A three-helix minibinder on a MarR-family regulator from Microlunatus

The target is a DNA-binding transcriptional regulator of the MarR family from Microlunatus; the sequence used may be one domain of it. Proteins of this family are bacterial regulators that typically bind DNA as dimers.

Target: MAERSNDAGDDAQDHIAYQTRRLQQVLRRTGDAALQTTGLTLAQYTVLQAIARTPDVSSAQIARDCNVSRQSLQELMRVLRSSGYVRVVEQSGKGRALPIRITPEGRKVLRKADRAVGRVEDRMIAGISEAEVARVVELLRRCARNVEAI

The binder is a minibinder of 68 residues, built mainly from helices.

Starting design: MNWSASGKMKFLQEIEIALNNADSPEEVLAEYADEDYTPSMEQFVKDLMASKTLDEAKAAVKEQMAAV

Predicted starting complex, target first:
């Protein structure tokens, strides 16, 4: 059995759980900062992304897909509509929830946001080989499955 | 035009979203005439859209994505 390299006992910083939490915290703060140039919050970005992927999606479907409350979604949608990023597609005679569509301006800001978030990823993995990145991703997926099985 | 596979895939995905949400091919063409795109990127979209309906352009994008 291999001995530990550090006889001072368990250092919490050597644990996967500590480092994943630290990374998530840094990524959240950096991602929020990256989105600042777009004027989108992370929540607005997530909702806008969902709308773009599902044209004419209803508000009820967005709430389910993004796991947000009806009240939170109403406020997020108000901001997205007032910004001109989404519109309600009007259809005479339907009488039901109207579909929601991302506008050209919404697509423009979404592309900017996707690129800003993508640059954070690129900077995070800078100087790390593709093989090492792939290995880390695989190991994190395995760790998540192990914890979920508890 | 020399593209990485991941860069081309990202661009195709953006075009697909535009095509799925646009009211006309002209809307998409105008969207990609923006200064944020290089002349090569704009020309790629023009070639993709040439003489196509939105549905035909969507099919063309999916074909290119499968080839990446």
């Amino acid at each position: 059995m291999a001995e530990r390299s550090n006889d001072a006992g368990d250092d919490a910083q050597d644990h996967i759980a500590y480092q994943t939490r630290r990374l998530q915290q840094v990524l959240r703060r950096t991602g929020d900062a990256a989105l600042q140039t777009t004027g989108l919050t992370l929540a607005q970005y997530t909702v806008l992304q969902a709308i773009a992927r599902t044209p004419d999606v209803s508000s009820a479907q967005i709430a389910r897909d993004c796991n947000v409350s009806r009240q939170s979604l109403q406020e997020l949608m108000r901001v997205l509509r007032s910004s001109g990023y989404v519109r309600v597609v009007e259809q005479s005679g339907k009488g039901r929830a109207l579909p929601i569509r991302i506008t050209p301006e919404g697509r423009k800001v979404l592309r900017k946001a996707d690129r800003a978030v993508g640059r954070v990823e690129d900077r995070m993995i800078a100087g790390i080989s593709e093989a090492e990145v792939a290995r880390v991703v695989e190991l994190l997926r395995r760790c998540a499955r192990n914890v979920e099985a508890i | 035009m020399n593209w990485s596979a991941s860069g081309k895939m990202k661009f195709l995905q953006e075009i697909e979203i535009a095509l799925n949400n646009a009211d006309s091919p002209e809307e998409v063409l105008a969207e990609y005439a923006d200064e944020d795109y290089t002349p090569s990127m704009e020309q790629f979209v023009k070639d993709l859209m040439a003489s196509k309906t939105l549905d035909e352009a969507k099919a063309a994008v999916k074909e290119q994505m499968a080839a990446v």

Every structure here is predicted, and every verdict on binding is computed from such structures rather than measured.

The starting design lays its first two helices and the loops that follow them against a strongly basic face of the target. In helix 1, the binder's E14 packs against the target's R111 and forms a salt bridge with R115, I17 packs on A52 and R107, and the side chain of N21 hydrogen-bonds to the backbone of A52 while resting against P55, R101 and I102. In the next loop, D23 pairs with R87 and R101. In helix 2, E27 packs on P104 and pairs with R107, and E31 pairs with R107 and R111. Beyond it, D34 forms a salt bridge with K108, and Y37 hydrogen-bonds to R111. The pattern is acidic binder side chains facing target arginines and lysines, with a small nonpolar and polar patch around I17 and N21.

The first design carries E16R + N20D, both in helix 1. E16 has no lasting contact with the target, and N20 only grazes P55. Predicted binding is essentially unchanged, and the starting design remains the incumbent. R16 still finds no partner and D20 touches P55 as lightly as N20 did. The likely reason is that neither position takes much part in the interface.

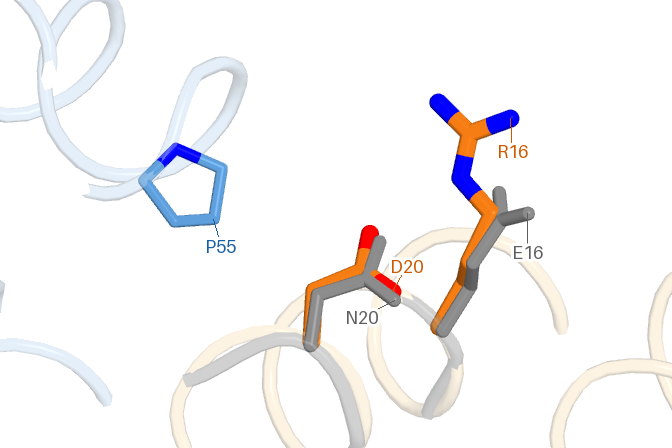
Close-up of E16R and N20D near the target's P55, with old side chains in gray, new ones in orange and the target in blue. Throughout, dashed lines are the polar contacts of just the one model drawn; some don't hold up in repeat predictions, and the text doesn't count them.

The next design combines N21M + E31K. N21 is the helix 1 residue that hydrogen-bonds to the backbone of A52 and packs on P55, R101 and I102; E31, in helix 2, pairs with R107 and R111. Predicted binding is sharply reduced, and the incumbent stays. The model no longer settles on a reliable binding pose, so there are no new contacts to read. Plausibly, methionine cannot replace the hydrogen bond of N21, and lysine puts a positive charge before two arginines; the pair does not show which matters more.

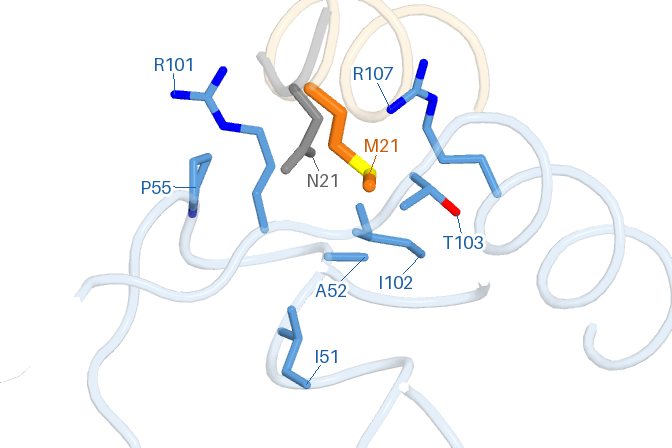
Close-up of N21M laid onto the earlier design's pose, with the target's I51, A52, P55, R101, I102, T103 and R107.

E14K + I17Y changes two neighbors on the face of helix 1. E14 packs on R111 and pairs with R115, while I17 sits against A52 and R107. The modelled interface deteriorates badly, and the incumbent is kept. Again no dependable pose emerges. K14 would bring like charge toward R111 and R115, and Y17 is much bulkier than isoleucine; either could be responsible.

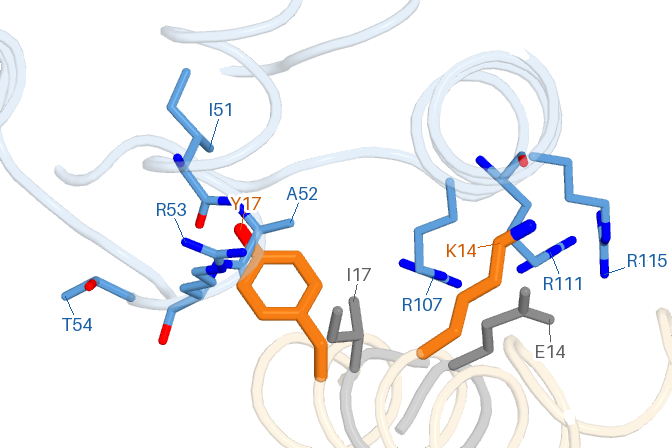
Close-up of E14K and I17Y laid onto the earlier design's pose, with the target's I51, A52, R53, T54, R107, R111 and R115.

The following design has P25L + Y37F. P25, in helix 2, has no steady contact with the target, and Y37, in a loop, hydrogen-bonds to R111. Predicted binding is improved, and this design becomes the incumbent. F37 gives up the hydrogen bond but packs on R111, and the binder's A18 now packs on R107. An aromatic ring can lie well against an arginine side chain, which may be part of the reason, though L25 still touches nothing on the target and its share is unknown.

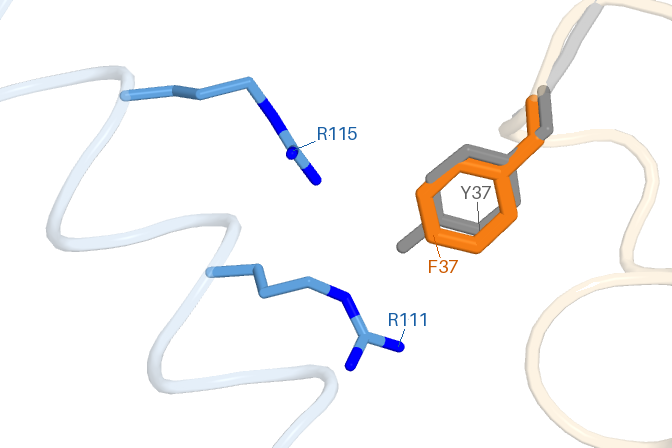
Close-up of Y37F with the target's R111 and R115.

On this new background comes E31D + D36S. E31 packs on and pairs with both R107 and R111, and D36 lightly touches K108. The combination is expected to reduce affinity, by a plain but not extreme margin, so the incumbent stands. D31 keeps both salt bridges and adds a hydrogen bond from its own backbone to R111, while S36 loses touch with the target. Elsewhere, K10 pairs with D122, Y32 packs on R111 and E35 pairs with R115, but I17 loses A52 and R107, and A18 loses R107. The shorter acid may have shifted the helices, at the cost of the nonpolar contacts; that remains an inference.

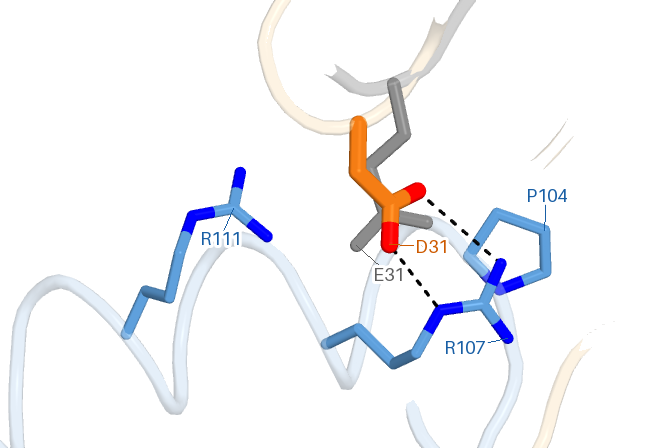
Close-up of E31D with the target's P104, R107 and R111.

A18I + D23E enlarges two side chains. A18 packs on R107 from helix 1, and D23 forms a salt bridge with R87 from the loop. Predicted binding is greatly reduced, and the incumbent is unchanged. No trustworthy pose is found. E23 keeps its negative charge, so charge alone does not explain the loss; the added size at one or both positions is the simpler suspicion.

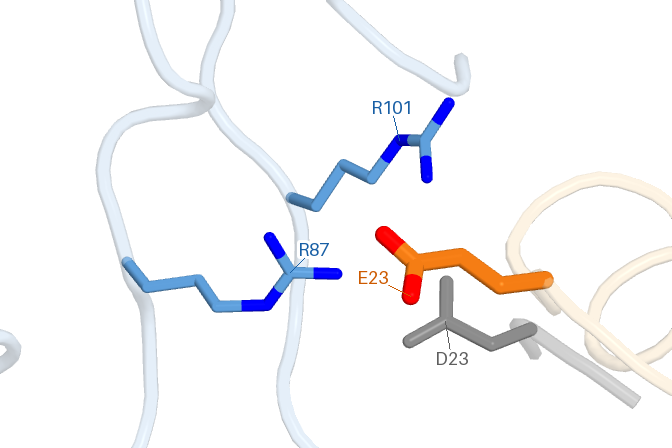
Close-up of D23E with the target's R87 and R101.

Next is E14N + E27D. E14 packs on R111 and pairs with R115; E27, in helix 2, packs on P104 and pairs with R107. The modelled interface is far poorer, and the incumbent holds. N14 still packs on R111 but has no charge with which to pair with R115, and D27 loses its target contacts altogether, perhaps because its side chain is shorter. N21 now packs on R101, but A18 loses R107 and D23 loses R87. The two substitutions cannot be told apart.

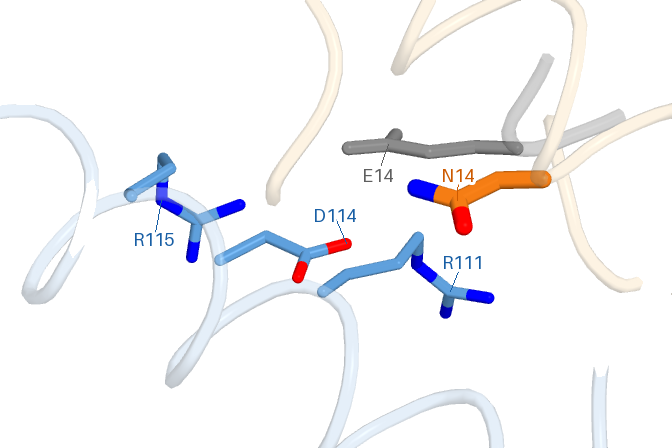
Close-up of E14N with the target's R111, D114 and R115.

A18V + E31R touches both helices. A18 packs on R107, and E31 pairs with R107 and R111 while packing on both. This design is expected to bind far more weakly than the incumbent, which is retained. The prediction offers no firm pose. R31 would set a positive charge against two target arginines, a likely source of repulsion, though V18 may contribute.

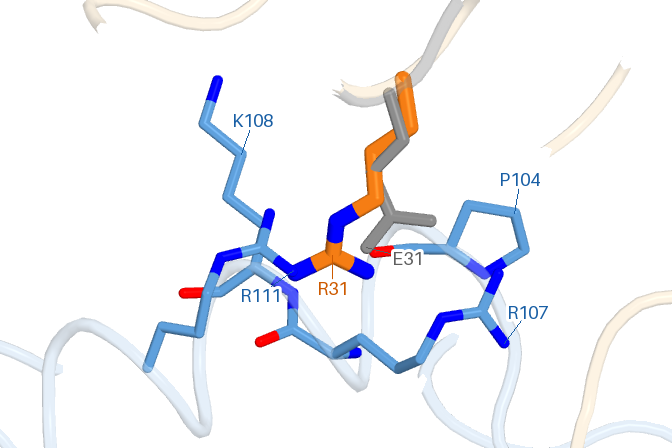
Close-up of E31R laid onto the earlier design's pose, with the target's P104, R107, K108 and R111.

In A18V + D23S, A18 is again the residue on R107, and D23 the one paired with R87. Affinity is predicted to fall steeply, and the incumbent remains. V18 still packs on R107, S23 reaches nothing steadily, and the binder adopts a different pose. Serine has no charge to offer R87, which fits the lost salt bridge, but valine's part in the shift cannot be excluded.

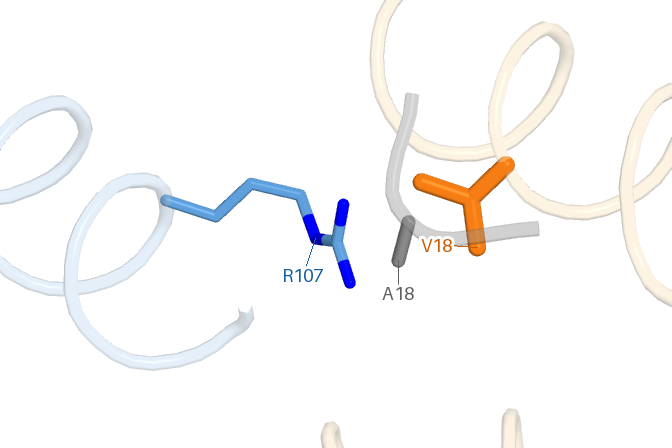
Close-up of A18V with the target's R107.

A18L + A22G follows. A18 packs on R107, while A22, in the loop after helix 1, makes only slight contact with the same arginine. Predicted binding drops severely, leaving the incumbent in place. No pose can be relied on. Leucine may be too large for the space beside R107, and glycine may loosen the loop; the design does not separate them.

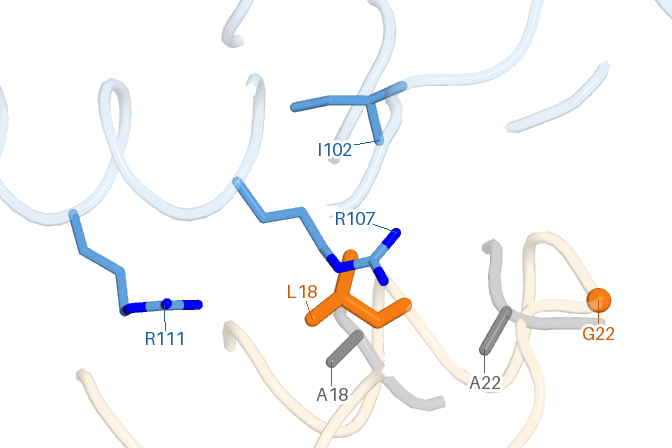
Close-up of A18L and A22G laid onto the earlier design's pose, with the target's I102, R107 and R111.

Y32D + D36K alters two residues at the edge of the contact: Y32, in helix 2, grazes R111, and D36, in a loop, grazes K108. The modelled interface is much worse despite those slight contacts, and the incumbent stays. The pose is lost. K36 would face K108 with like charge, a reasonable partial cause, but the contacts do not explain so large a loss.

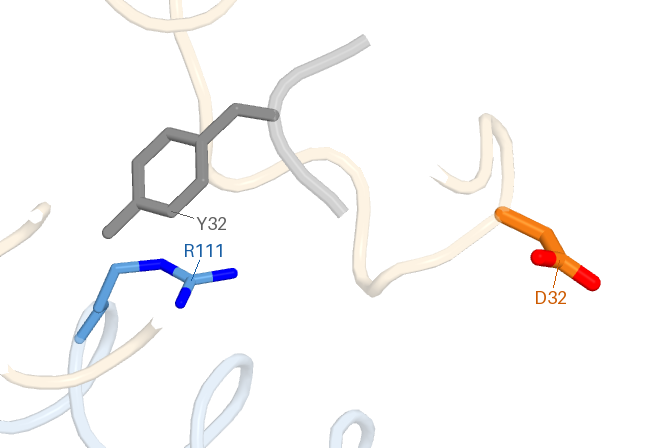
Close-up of Y32D laid onto the earlier design's pose, with the target's R111.

E14K + A22G revisits two positions. E14 packs on R111 and pairs with R115, and A22 only brushes R107. Predicted binding is again heavily reduced, and the incumbent is kept. The model gives no convincing pose. Lysine's charge beside R111 and R115 is unfavorable on simple grounds, though glycine accompanies it here.

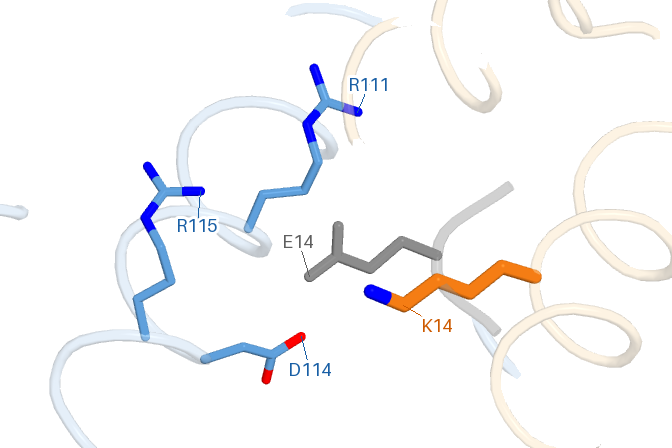
Close-up of E14K with the target's R111, D114 and R115.

With E14I + Y32H, the same E14 contacts with R111 and R115 are at stake, along with the light touch of Y32 on R111. The design is expected to lose much of its affinity, and the incumbent is not displaced. No confident arrangement is predicted. Isoleucine can neither pair with an arginine nor hydrogen-bond through its side chain, which may matter at this polar spot; the effect of H32 is unresolved.

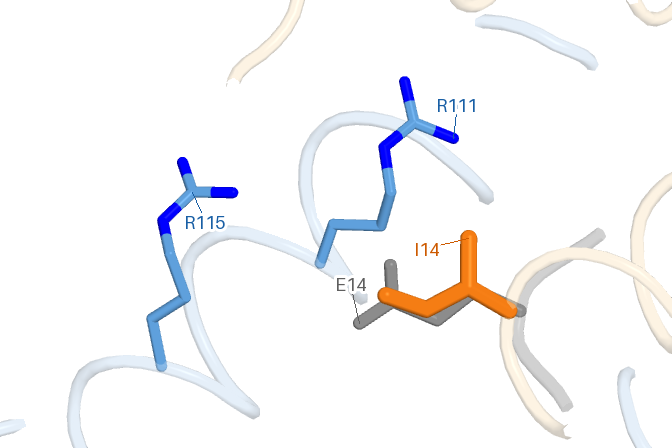
Close-up of E14I with the target's R111 and R115.

E14Y + E42Q places an aromatic residue at position 14, where E14 packs on R111 and pairs with R115. E42, in helix 3, has no steady target contact. Predicted binding is improved, and this design becomes the incumbent. Y14 drops the salt bridge with R115 but packs on R111 and D114 and hydrogen-bonds to D114; D36 also gains a salt bridge with K108. Tyrosine joins a broad ring to a polar group, which probably suits this mixed surface. Q42 still touches nothing, so any effect it has is not visible in the contacts.

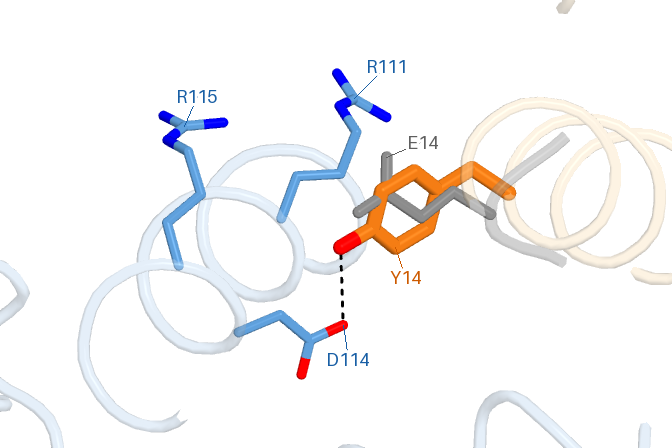
Close-up of E14Y with the target's R111, D114 and R115.

I17E + A18F then changes adjacent residues in helix 1. I17 packs on A52 and R107, and A18 on R107. The modelled interface collapses, and the incumbent stands. There is no reliable pose to inspect. E17 puts a charge where a nonpolar side chain met A52, and F18 is far larger than alanine; both are plausible causes.

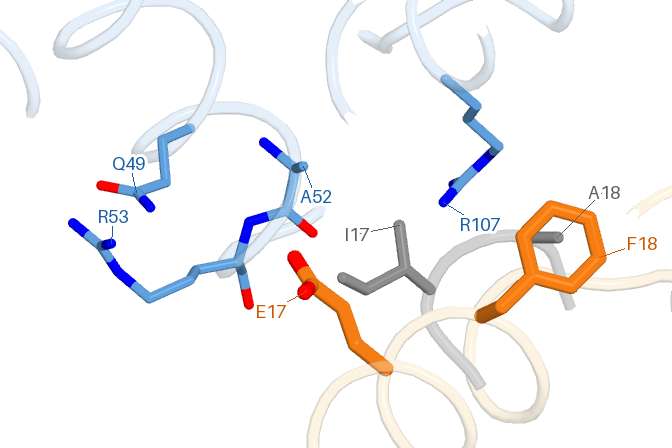
Close-up of I17E and A18F with the target's Q49, A52, R53 and R107.

I17Y + N21I alters the patch around A52. I17 packs on A52 and R107; N21 hydrogen-bonds through its side chain to the backbone of A52 and through its own backbone to R101, and packs on P55, R101 and I102. Predicted binding is strongly reduced, and the incumbent remains. The pose is no longer dependable. Isoleucine cannot supply the side-chain hydrogen bond of N21, and tyrosine may be too bulky at 17, but their effects are joined.

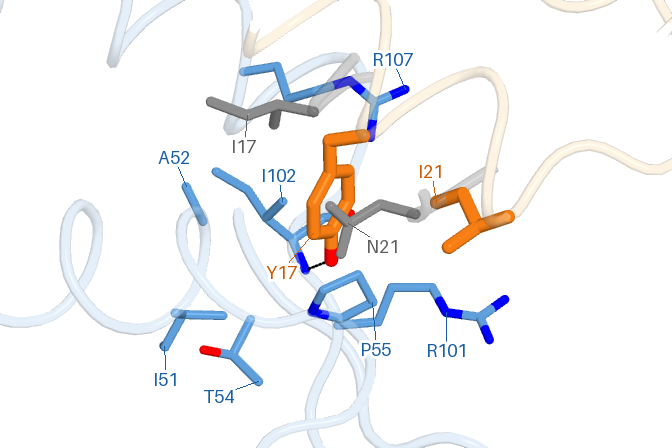
Close-up of I17Y and N21I with the target's I51, A52, T54, P55, R101, I102 and R107.

The best design overall is therefore the one carrying P25L, Y37F, E14Y and E42Q together, and its predicted binding is far better than that of the starting design.

Final design: MNWSASGKMKFLQYIEIALNNADSLEEVLAEYADEDFTPSMQQFVKDLMASKTLDEAKAAVKEQMAAV

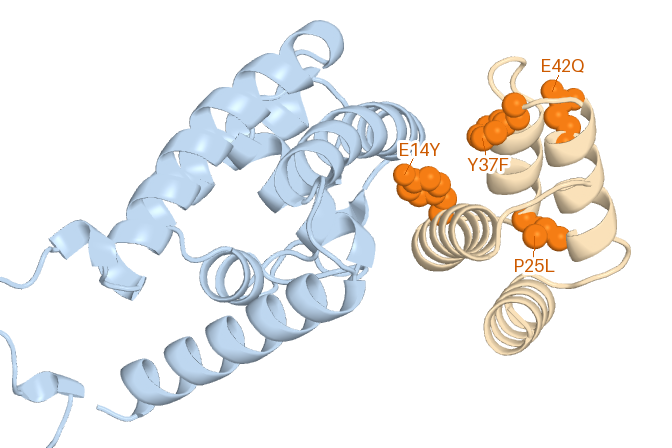
The whole final complex, with the target in pale blue, the binder in pale orange and the side chains that differ from the start shown as orange spheres.

What this target seems to want is an acidic binder surface with a few well-fitted uncharged residues. The predictions favor glutamate at 31, facing R107 and R111: aspartate there came with a plain loss, and lysine and arginine with large ones. They also favor keeping E27 near R107 and P104, D23 near R87 and R101, and acids at 34 and 36 near K108, although position 34 was never varied and the others changed only in company. At 14, tyrosine is favored over glutamate, while lysine, asparagine and isoleucine all appeared in much weaker designs. At 37, phenylalanine against R111 looks better than tyrosine, with the caveat that P25L came with it.

Around A52, the predictions favor isoleucine at 17 and asparagine at 21, whose side chain can both pack and hydrogen-bond. Alanine at 18 is the safest choice beside R107, since every larger nonpolar residue tried there belonged to a far weaker design, though never alone. What to avoid is positive charge facing the arginines and lysines, added bulk at 17 and 18, and the loss of the polar side chain at 21. Positions without steady contact, such as 16, look freer to change.